Design review: a helical minibinder against a limonene-1,2-epoxide hydrolase domain protein

The target is a limonene-1,2-epoxide hydrolase domain-containing protein from Alphaproteobacteria, and the binder is a 67-residue minibinder. The chemical problem is a mixed surface. Much of the site lies on target helices, where Phe47, Met51, Val52 and Phe53 offer greasy side chains and Gly48, Gly56 and Ala59 leave little side chain to grip. Among them sit polar Gln49 and Gln60, acidic Glu55 and basic Arg27, with Ile41, Thr43 and Thr44 on neighboring strands. A binder has to cover the greasy part without stranding the polar groups around it. Every structure here is a computed model, and every statement about better or worse binding is read from such models, not from an experiment.

Target sequence: MSGALEEVLSFFGEWGLAKADMIEAMRRRFTDQTVWENVGIATTVGFGQAMVFLEGFSAQYPFERGEVIVHHAAVIGNVVLTERTDIFYDAADKAIATIRLMGIFEMDGPKILAWRDYFDTKAGF

Starting binder sequence: SLSFEEALQIVMDIAAKLNDEQLEQFLSSIREFLAKEKYPKEEIDEFFEKIREMLKENGLEHIKFGQ

Structure prediction before any mutation:
Amino acid sequence: MSGALEEVLSFFGEWGLAKADMIEAMRRRFTDQTVWENVGIATTVGFGQAMVFLEGFSAQYPFERGEVIVHHAAVIGNVVLTERTDIFYDAADKAIATIRLMGIFEMDGPKILAWRDYFDTKAGF
Amino acid sequence: SLSFEEALQIVMDIAAKLNDEQLEQFLSSIREFLAKEKYPKEEIDEFFEKIREMLKENGLEHIKFGQ
């Protein structure tokens, strides 16, 4: 398994748990220069801006935990491509947002340099 | 570190998608997050002063959020 692929799957294993785990997983892997793009919605640079975006998502979809289902993944050097479904659950375990998406990670060891998620922004979620 | 001009734009882009209650919760959560992450109080206050200005410019003066 490529090092970059292993790092991304490890990230999702932590990110797709409780909201606090999601935040901590990002804190450990984002640098001050990490570009996180939710394509068609927002681009953030660094952990602080990413948390601004995450809190906005949380206000719209008040979730307690996430789940990441990786359908397919491929790796080319330090670039990881993922087809996945991200599901967010409220306190009653009801899915309140389900996002099918393609994601691209540009990695530097365990650190995320760039992360772009492509999904249908007009479908809602 | 947080670039406040870029963060302000992100906040306003998100705000366009939220109803009043969601927006109030969002802004309060961001202030709480910045305080928990130990951002200087002066920087937090300046950031929220700019947010208040942008809300006013967009007809959202009625939006209430924490200290």
């Amino acid at each position: 398994m490529s090092g970059a692929l292993e790092e991304v799957l490890s990230f999702f294993g932590e990110w797709g748990l409780a909201k606090a785990d999601m935040i901590e997983a990002m804190r450990r892997r984002f640098t001050d220069q990490t570009v996180w793009e939710n394509v068609g919605i927002a681009t953030t640079v660094g952990f602080g801006q990413a948390m601004v975006f995450l809190e906005g998502f949380s206000a719209q979809y008040p979730f307690e935990r996430g789940e990441v289902i990786v359908h397919h993944a491929a790796v080319i050097g330090n670039v990881v491509l993922t087809e996945r479904t991200d599901i967010f659950y409220d306190a009653a375990d009801k899915a309140i947002a389900t996002i099918r998406l393609m994601g691209i990670f540009e990695m530097d060891g365990p650190k995320i340099l760039a992360w772009r998620d492509y999904f249908d922004t007009k479908a809602g979620f | 570190s947080l670039s406040f001009e870029e963060a302000l734009q992100i906040v306003m882009d998100i705000a366009a998608k939220l109803n009043d209650e969601q927006l109030e919760q969002f802004l309060s959560s961001i202030r709480e997050f910045l305080a928990k992450e130990k951002y200087p109080k002066e920087e937090i206050d300046e950031f929220f002063e700019k947010i208040r200005e942008m809300l006013k410019e967009n007809g959202l003066e009625h939006i209430k959020f924490g200290q």

The starting design had no reliable predicted placement on the target, so its contacts could not be read. It was the first reference, and each mutant below was compared with the best design so far.

The first mutant carried Phe26→Tyr, in the binder's second helix. What Phe26 touched is unknown, for the reason just given. The predicted effect was positive and large, and the mutant became the best design so far. Tyr26 now had a readable place: its side chain hydrogen-bonded to the backbone of target Val52 and lay against Glu55, Gly56 and Ala59. The likely gain is the hydroxyl, which lets an aromatic side chain also satisfy a polar backbone group.

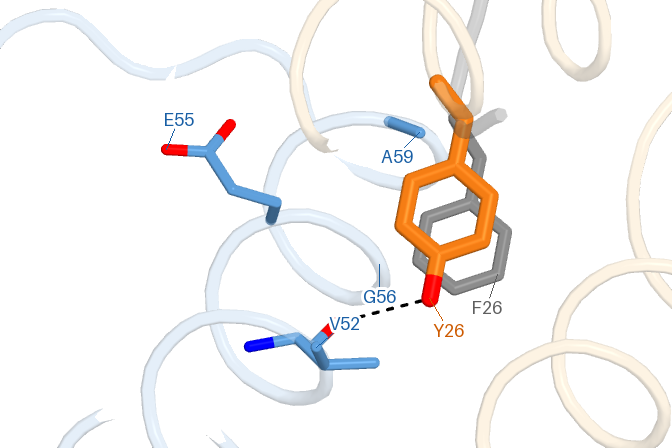
Close-up of Phe26→Tyr, with the old side chain in gray, the new one in orange and target residues Val52, Glu55, Gly56 and Ala59 in blue. Throughout, dashed lines are the polar contacts of just the one model drawn; a bond that most other predictions lack is treated as absent in the text.

The next mutant was Tyr26→Leu/Ser29→Ile, both in helix 2. Tyr26 made the contacts just described, while Ser29 only grazed target Glu55. The pair was predicted to weaken binding severely, so the Tyr26 design stayed the best. The model no longer gave a dependable pose, leaving no new contacts to interpret. Leucine cannot replace the tyrosine's hydrogen bond, but with two replacements made together the loss cannot be assigned to either.

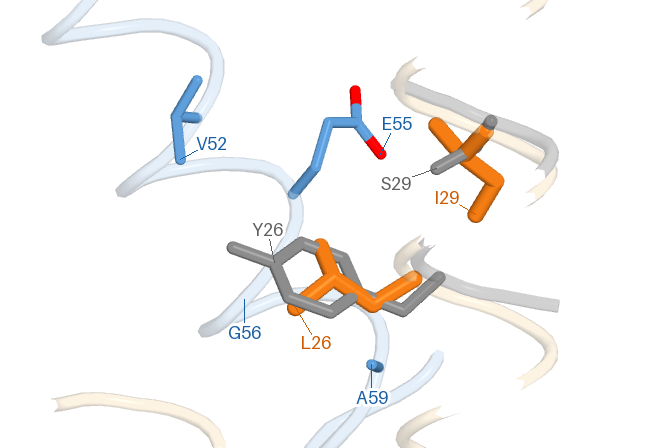
Close-up of Tyr26→Leu/Ser29→Ile near target residues Val52, Glu55, Gly56 and Ala59.

Tyr26→Val put a small, branched aliphatic side chain where the tyrosine had bonded to the Val52 backbone and covered Glu55, Gly56 and Ala59. This mutant scored far below the best design so far, which was kept. Its placement on the target was too uncertain to show what Val26 touched. Valine has neither the ring nor the hydroxyl, and losing both probably left this patch poorly filled.

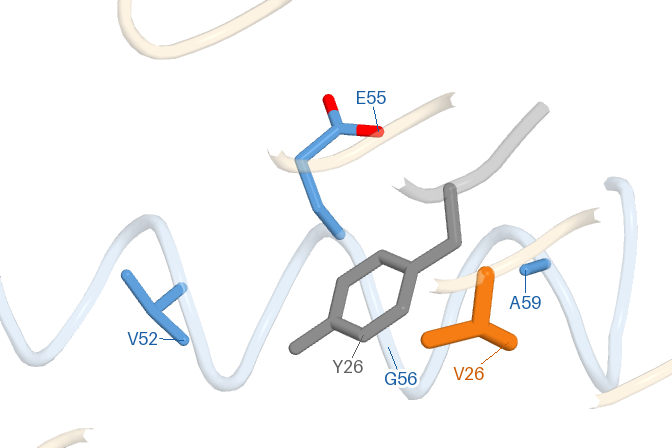
Close-up of Tyr26→Val near target residues Val52, Glu55, Gly56 and Ala59.

Ile10→Tyr/Leu18→Lys changed two greasy binder residues at once. Ile10, in helix 1, rested on target Thr44, Gln49, Val52 and Phe53; Leu18, in the loop after that helix, covered Ala59 and Gln60. The predicted effect was strongly negative, and the best design so far did not change. No trustworthy interface remained to examine. A bulkier, more polar residue at 10 and a charge at 18 could each be costly, but this mutant does not separate them.

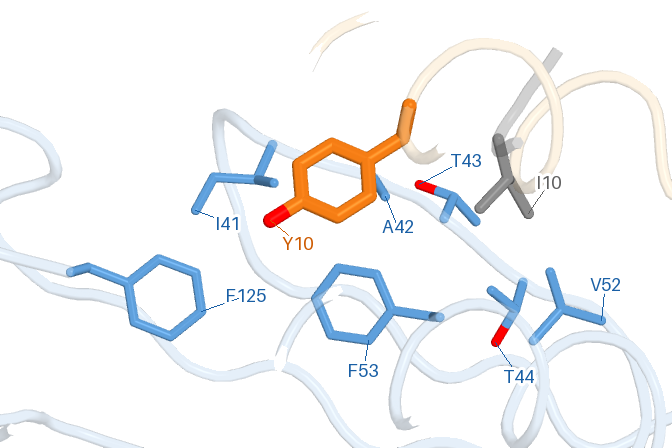
Close-up of the Ile10→Tyr part of the double mutant, with target residues including Thr44, Val52 and Phe53.

Tyr26→Leu was then made alone, with Ser29 left in place. The tyrosine again stood to lose its side-chain bond to the Val52 backbone and its contact with Glu55, Gly56 and Ala59. Binding was predicted to be much weaker, and Tyr26 was retained. The model again failed to settle on a pose. This shows that leucine at 26 is enough for a large predicted loss without any change at 29, probably because it is greasy but cannot hydrogen-bond.

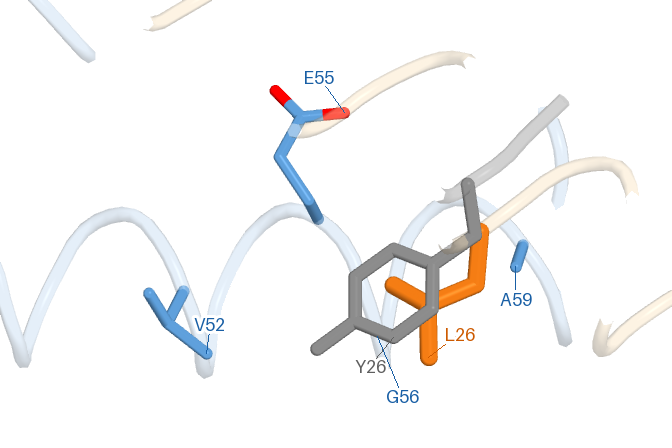
Close-up of the single replacement Tyr26→Leu near target residues Val52, Glu55, Gly56 and Ala59.

Ile10→Leu was a conservative replacement in helix 1, exchanging one aliphatic side chain for another of equal size. Ile10 had touched Thr44, Gln49, Val52 and Phe53 on the target. The mutant scored below the best design so far, by a clear but not extreme margin, and was not adopted. Leu10 kept Val52 and Phe53 but lost Thr44 and Gln49, while binder Ile30 gained contact with Glu55. Since the two side chains differ only in where they branch, shape is the likely issue.

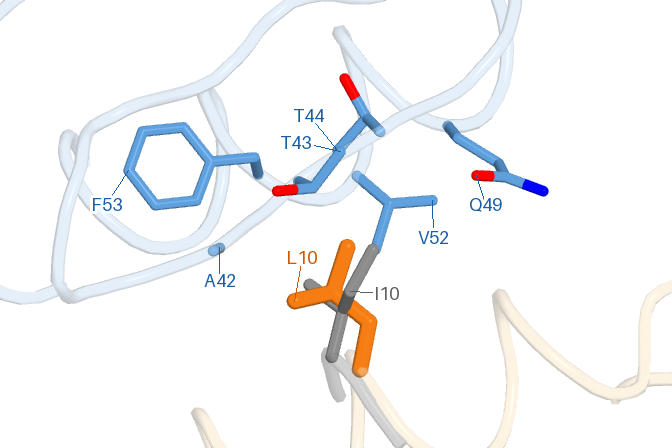
Close-up of Ile10→Leu, with target residues including Thr44, Gln49, Val52 and Phe53.

Leu18→Phe enlarged the greasy loop residue that covered target Ala59 and Gln60. It was predicted to weaken binding by a wide margin, so Leu18 stayed. Phe18 itself kept both contacts and added Gly56, and the backbone of binder Ser1 gained a hydrogen bond to Asp32. Elsewhere, Ile10 lost Phe53, Lys17 lost Gln60, and the Gln22 side chain lost its hydrogen bond to the Ala59 backbone. The larger ring probably bought its own contact at the expense of its neighbors'.

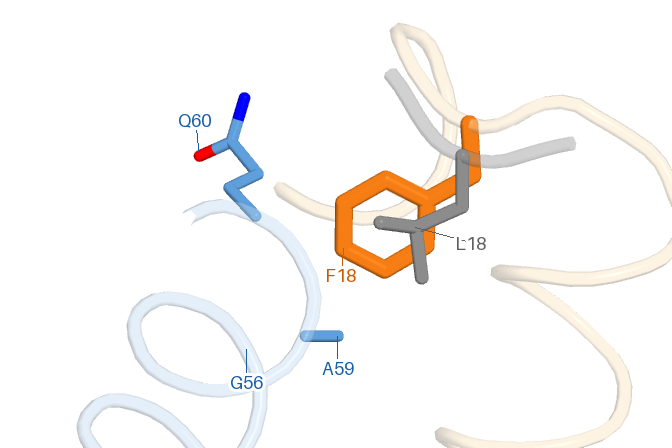
Close-up of Leu18→Phe against target residues Gly56, Ala59 and Gln60.

Glu37→Gln, toward the end of helix 2, removed a negative charge while nearly preserving side-chain size. Glu37 had formed a salt bridge with target Arg27. The predicted effect was negative and large, and the glutamate was kept. Without a dependable pose, any contact made by Gln37 is unknown. The simplest inference is that the charge matters, since glutamine is about as large and still polar but cannot form a salt bridge with arginine.

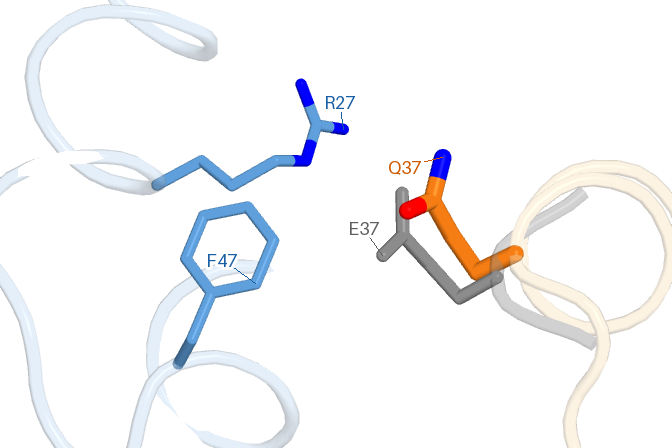
Close-up of Glu37→Gln laid onto the earlier design's pose, with target residues Arg27 and Phe47.

Ser3→Asp/Glu6→Thr altered the binder's first turn, with residue 3 in the leading loop and residue 6 at the start of helix 1. Both original side chains made only marginal contact with target Gln49. The pair scored above the best design so far, a plain improvement, and took its place. Asp3 still only skimmed Gln49, whereas Thr6 now rested against it. An uncharged, compact threonine may suit the neutral glutamine better than glutamate did, but the two replacements were never separated, so the credit remains shared.

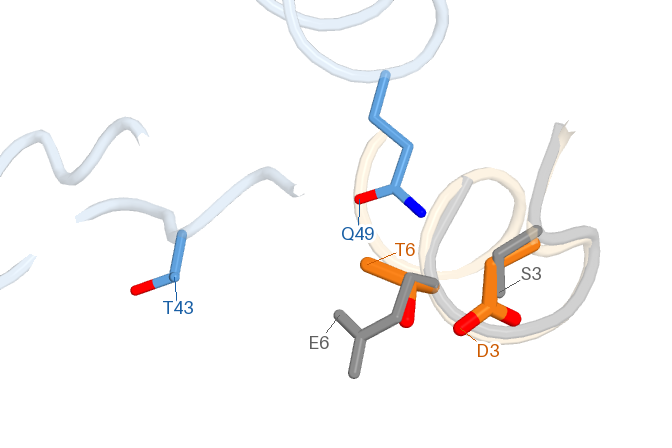
Close-up of Ser3→Asp/Glu6→Thr near target residues Thr43 and Gln49.

Tyr26→Phe, made in the design with Asp3 and Thr6, took away little more than the hydroxyl. Tyr26 still had its side-chain bond to the Val52 backbone and its contacts with Glu55, Gly56 and Ala59. The mutant was predicted to bind far more weakly, and Tyr26 remained. Phe26 lay on Val52, Glu55 and Gly56 but lost both the hydrogen bond and Ala59; Ile10 picked up Gln49. Because the aromatic ring survived, the missing hydroxyl is the likeliest cause.

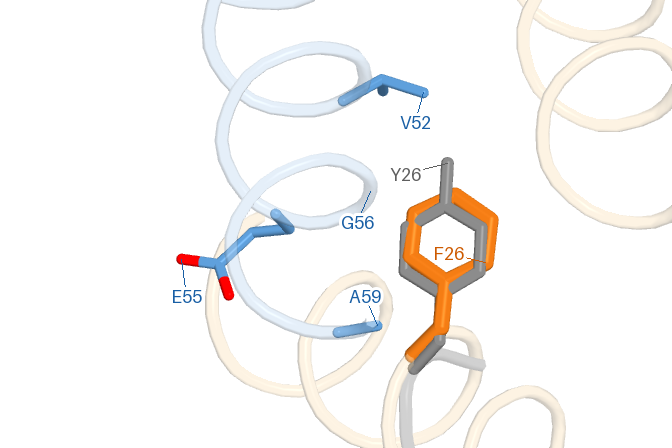
Close-up of Tyr26→Phe near target residues Val52, Glu55, Gly56 and Ala59.

Ser29→Leu replaced a small polar residue in helix 2 with a larger greasy one. Ser29 had little more than a passing touch on target Glu55. The predicted effect was strongly negative, and serine was kept. Yet Leu29 made the same slight contact with Glu55, and no other contact was seen to change. The contacts therefore do not explain the size of the loss. A greasy side chain beside an acidic one is a poor match, but that is only a partial suggestion.

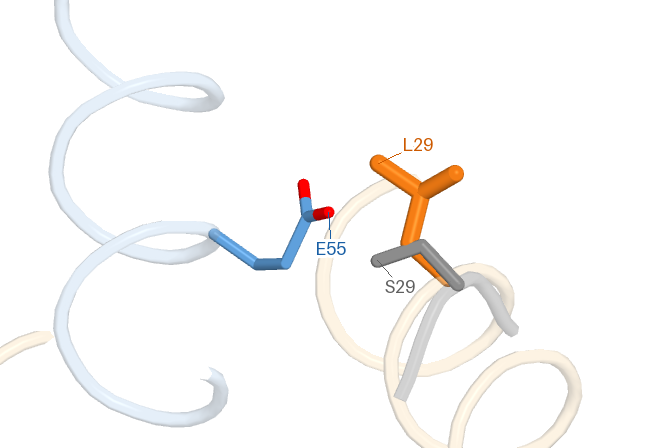
Close-up of Ser29→Leu near target residue Glu55.

Asp3→Phe placed a large aromatic residue in the leading loop, where Asp3 had only brushed target Gln49. The predicted effect was essentially neutral, so the design with Asp3 was kept. Phe3 did cover Gly48 and Gln49, and Ile14 gained Phe53, but Leu2 gave up its own contacts with Gly48 and Gln49. The new ring seems to have taken over a surface that its neighbor already covered, which would fit the lack of net change.

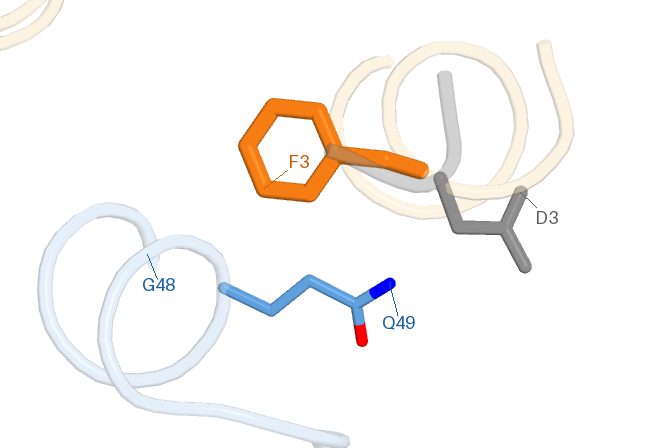
Close-up of Asp3→Phe near target residues Gly48 and Gln49.

Ile10→Met/Glu37→Trp combined replacements in the two helices. In the best design so far, Ile10 lay on target Val52 and Phe53, while Glu37 made its salt bridge with Arg27 and also touched Phe47. The double mutant scored far below that design, which was retained. Its pose could not be trusted, so neither new side chain has readable contacts. Tryptophan cannot replace the charge that faces Arg27, but the share owed to methionine at 10 is unresolved.

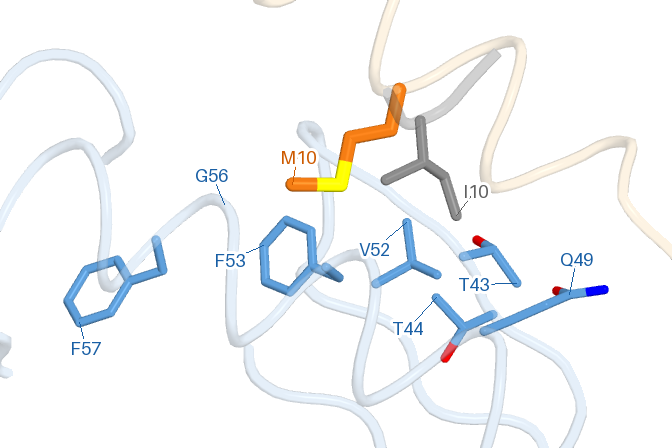
Close-up of the Ile10→Met part of the double mutant, laid onto the earlier design's pose, with target residues including Val52, Phe53 and Gly56.

Leu18→Gln exchanged the loop leucine for a polar side chain of similar length. Leu18 had been covering target Ala59 and Gln60. Binding was predicted to weaken greatly, and the leucine stayed. No dependable arrangement was left from which to read the contacts of Gln18. Glutamine is costlier to bury than leucine, so the probable loss is greasy cover over Ala59, even though Gln60 nearby is polar.

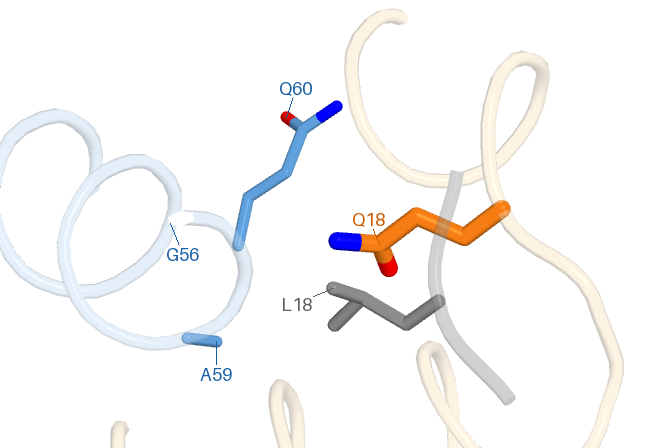
Close-up of Leu18→Gln near target residues Gly56, Ala59 and Gln60.

Tyr26→Leu was also made in the design carrying Asp3 and Thr6. As before, the tyrosine bonded through its side chain to the Val52 backbone and covered Glu55, Gly56 and Ala59. The mutant again scored far below the best design so far, which was unchanged. The pose was again unreliable. The altered first turn did not rescue leucine, consistent with a need at 26 for more than greasy bulk.

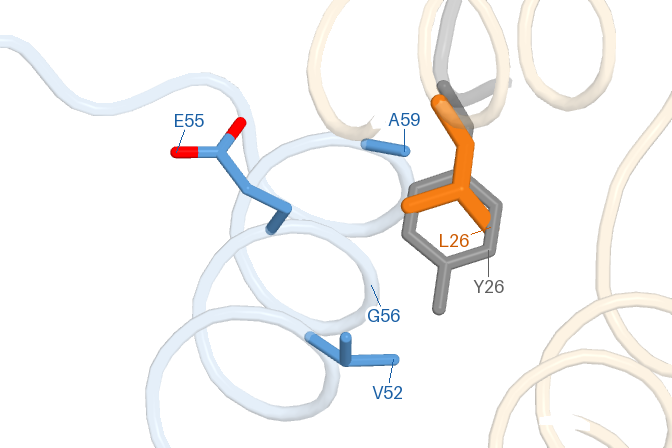
Close-up of Tyr26→Leu in the design with Asp3 and Thr6, near target residues Val52, Glu55, Gly56 and Ala59.

Leu2→Met replaced one greasy side chain in the leading loop with a longer, unbranched one. Leu2 had rested on target Gly48 and Gln49. The replacement was predicted to strengthen binding, a plain gain, and the mutant became the best design so far. Met2 touched the same two residues, while the backbone of neighboring Asp3 gained a hydrogen bond to Gln49. Methionine's flexibility may have let the loop settle closer, though that is only an inference.

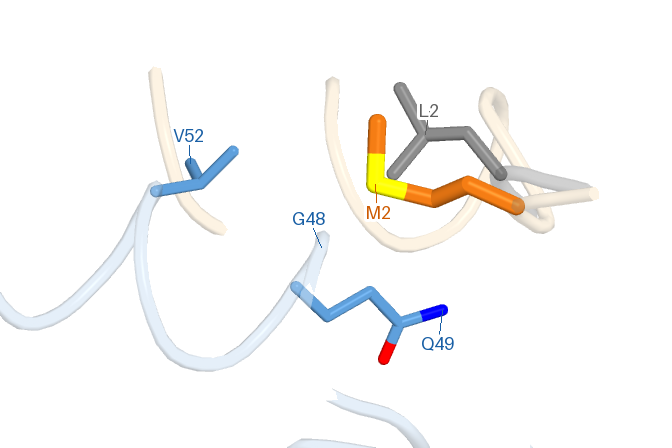
Close-up of Leu2→Met near target residues Gly48, Gln49 and Val52.

This Met2 mutant is the overall best design. It differs from the start by Leu2→Met, Ser3→Asp, Glu6→Thr and Phe26→Tyr, and its predicted standing is far above the start's, with a confidently modelled interface.

Final binder sequence: SMDFETALQIVMDIAAKLNDEQLEQYLSSIREFLAKEKYPKEEIDEFFEKIREMLKENGLEHIKFGQ

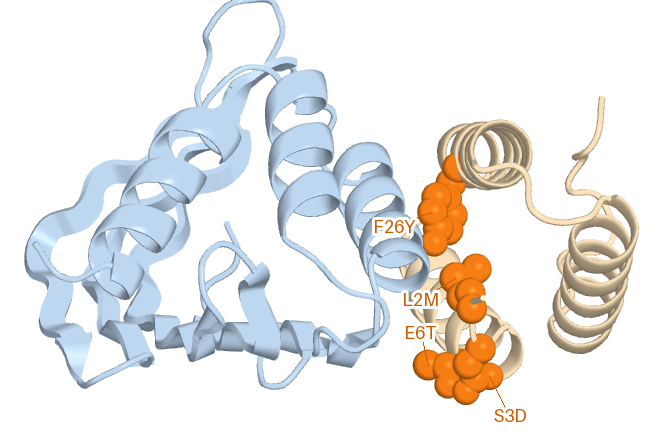
The whole final complex, with the target in pale blue, the binder in pale orange and the side chains that differ from the start as orange spheres.

For this target, the predictions favor a tyrosine at binder position 26, where a ring covers Glu55, Gly56 and Ala59 and a hydroxyl serves the Val52 backbone. Phenylalanine, leucine and valine each fell far short there. They also favor a leucine at 18 over Ala59 and Gln60: phenylalanine was too disruptive and glutamine too polar, while lysine was tried only alongside another change. At 10, isoleucine against Val52 and Phe53 was preferred to leucine; tyrosine and methionine appeared only in losing pairs, so their own effects are open. Position 37 calls for a negative charge facing Arg27, since even the close match glutamine was predicted to cost a great deal.

At the leading loop, Met2 over Gly48 and Gln49 is favored over leucine. Position 3 looks tolerant, with aspartate and phenylalanine about equal, and Thr6 is promising but untested apart from Asp3. Serine at 29 is best left alone: leucine was predicted to be very harmful there for reasons the contacts do not show. Ile14, Lys17, Gln22, Ile30 and Phe33 also touch the target in the final model, with Phe33 covering Phe47, Gly48 and Met51, but none was replaced, so their importance is inferred from contact alone. The predictions advise against removing the hydroxyl at 26 or the charge at 37, and against adding bulk at 18 that displaces its neighbors.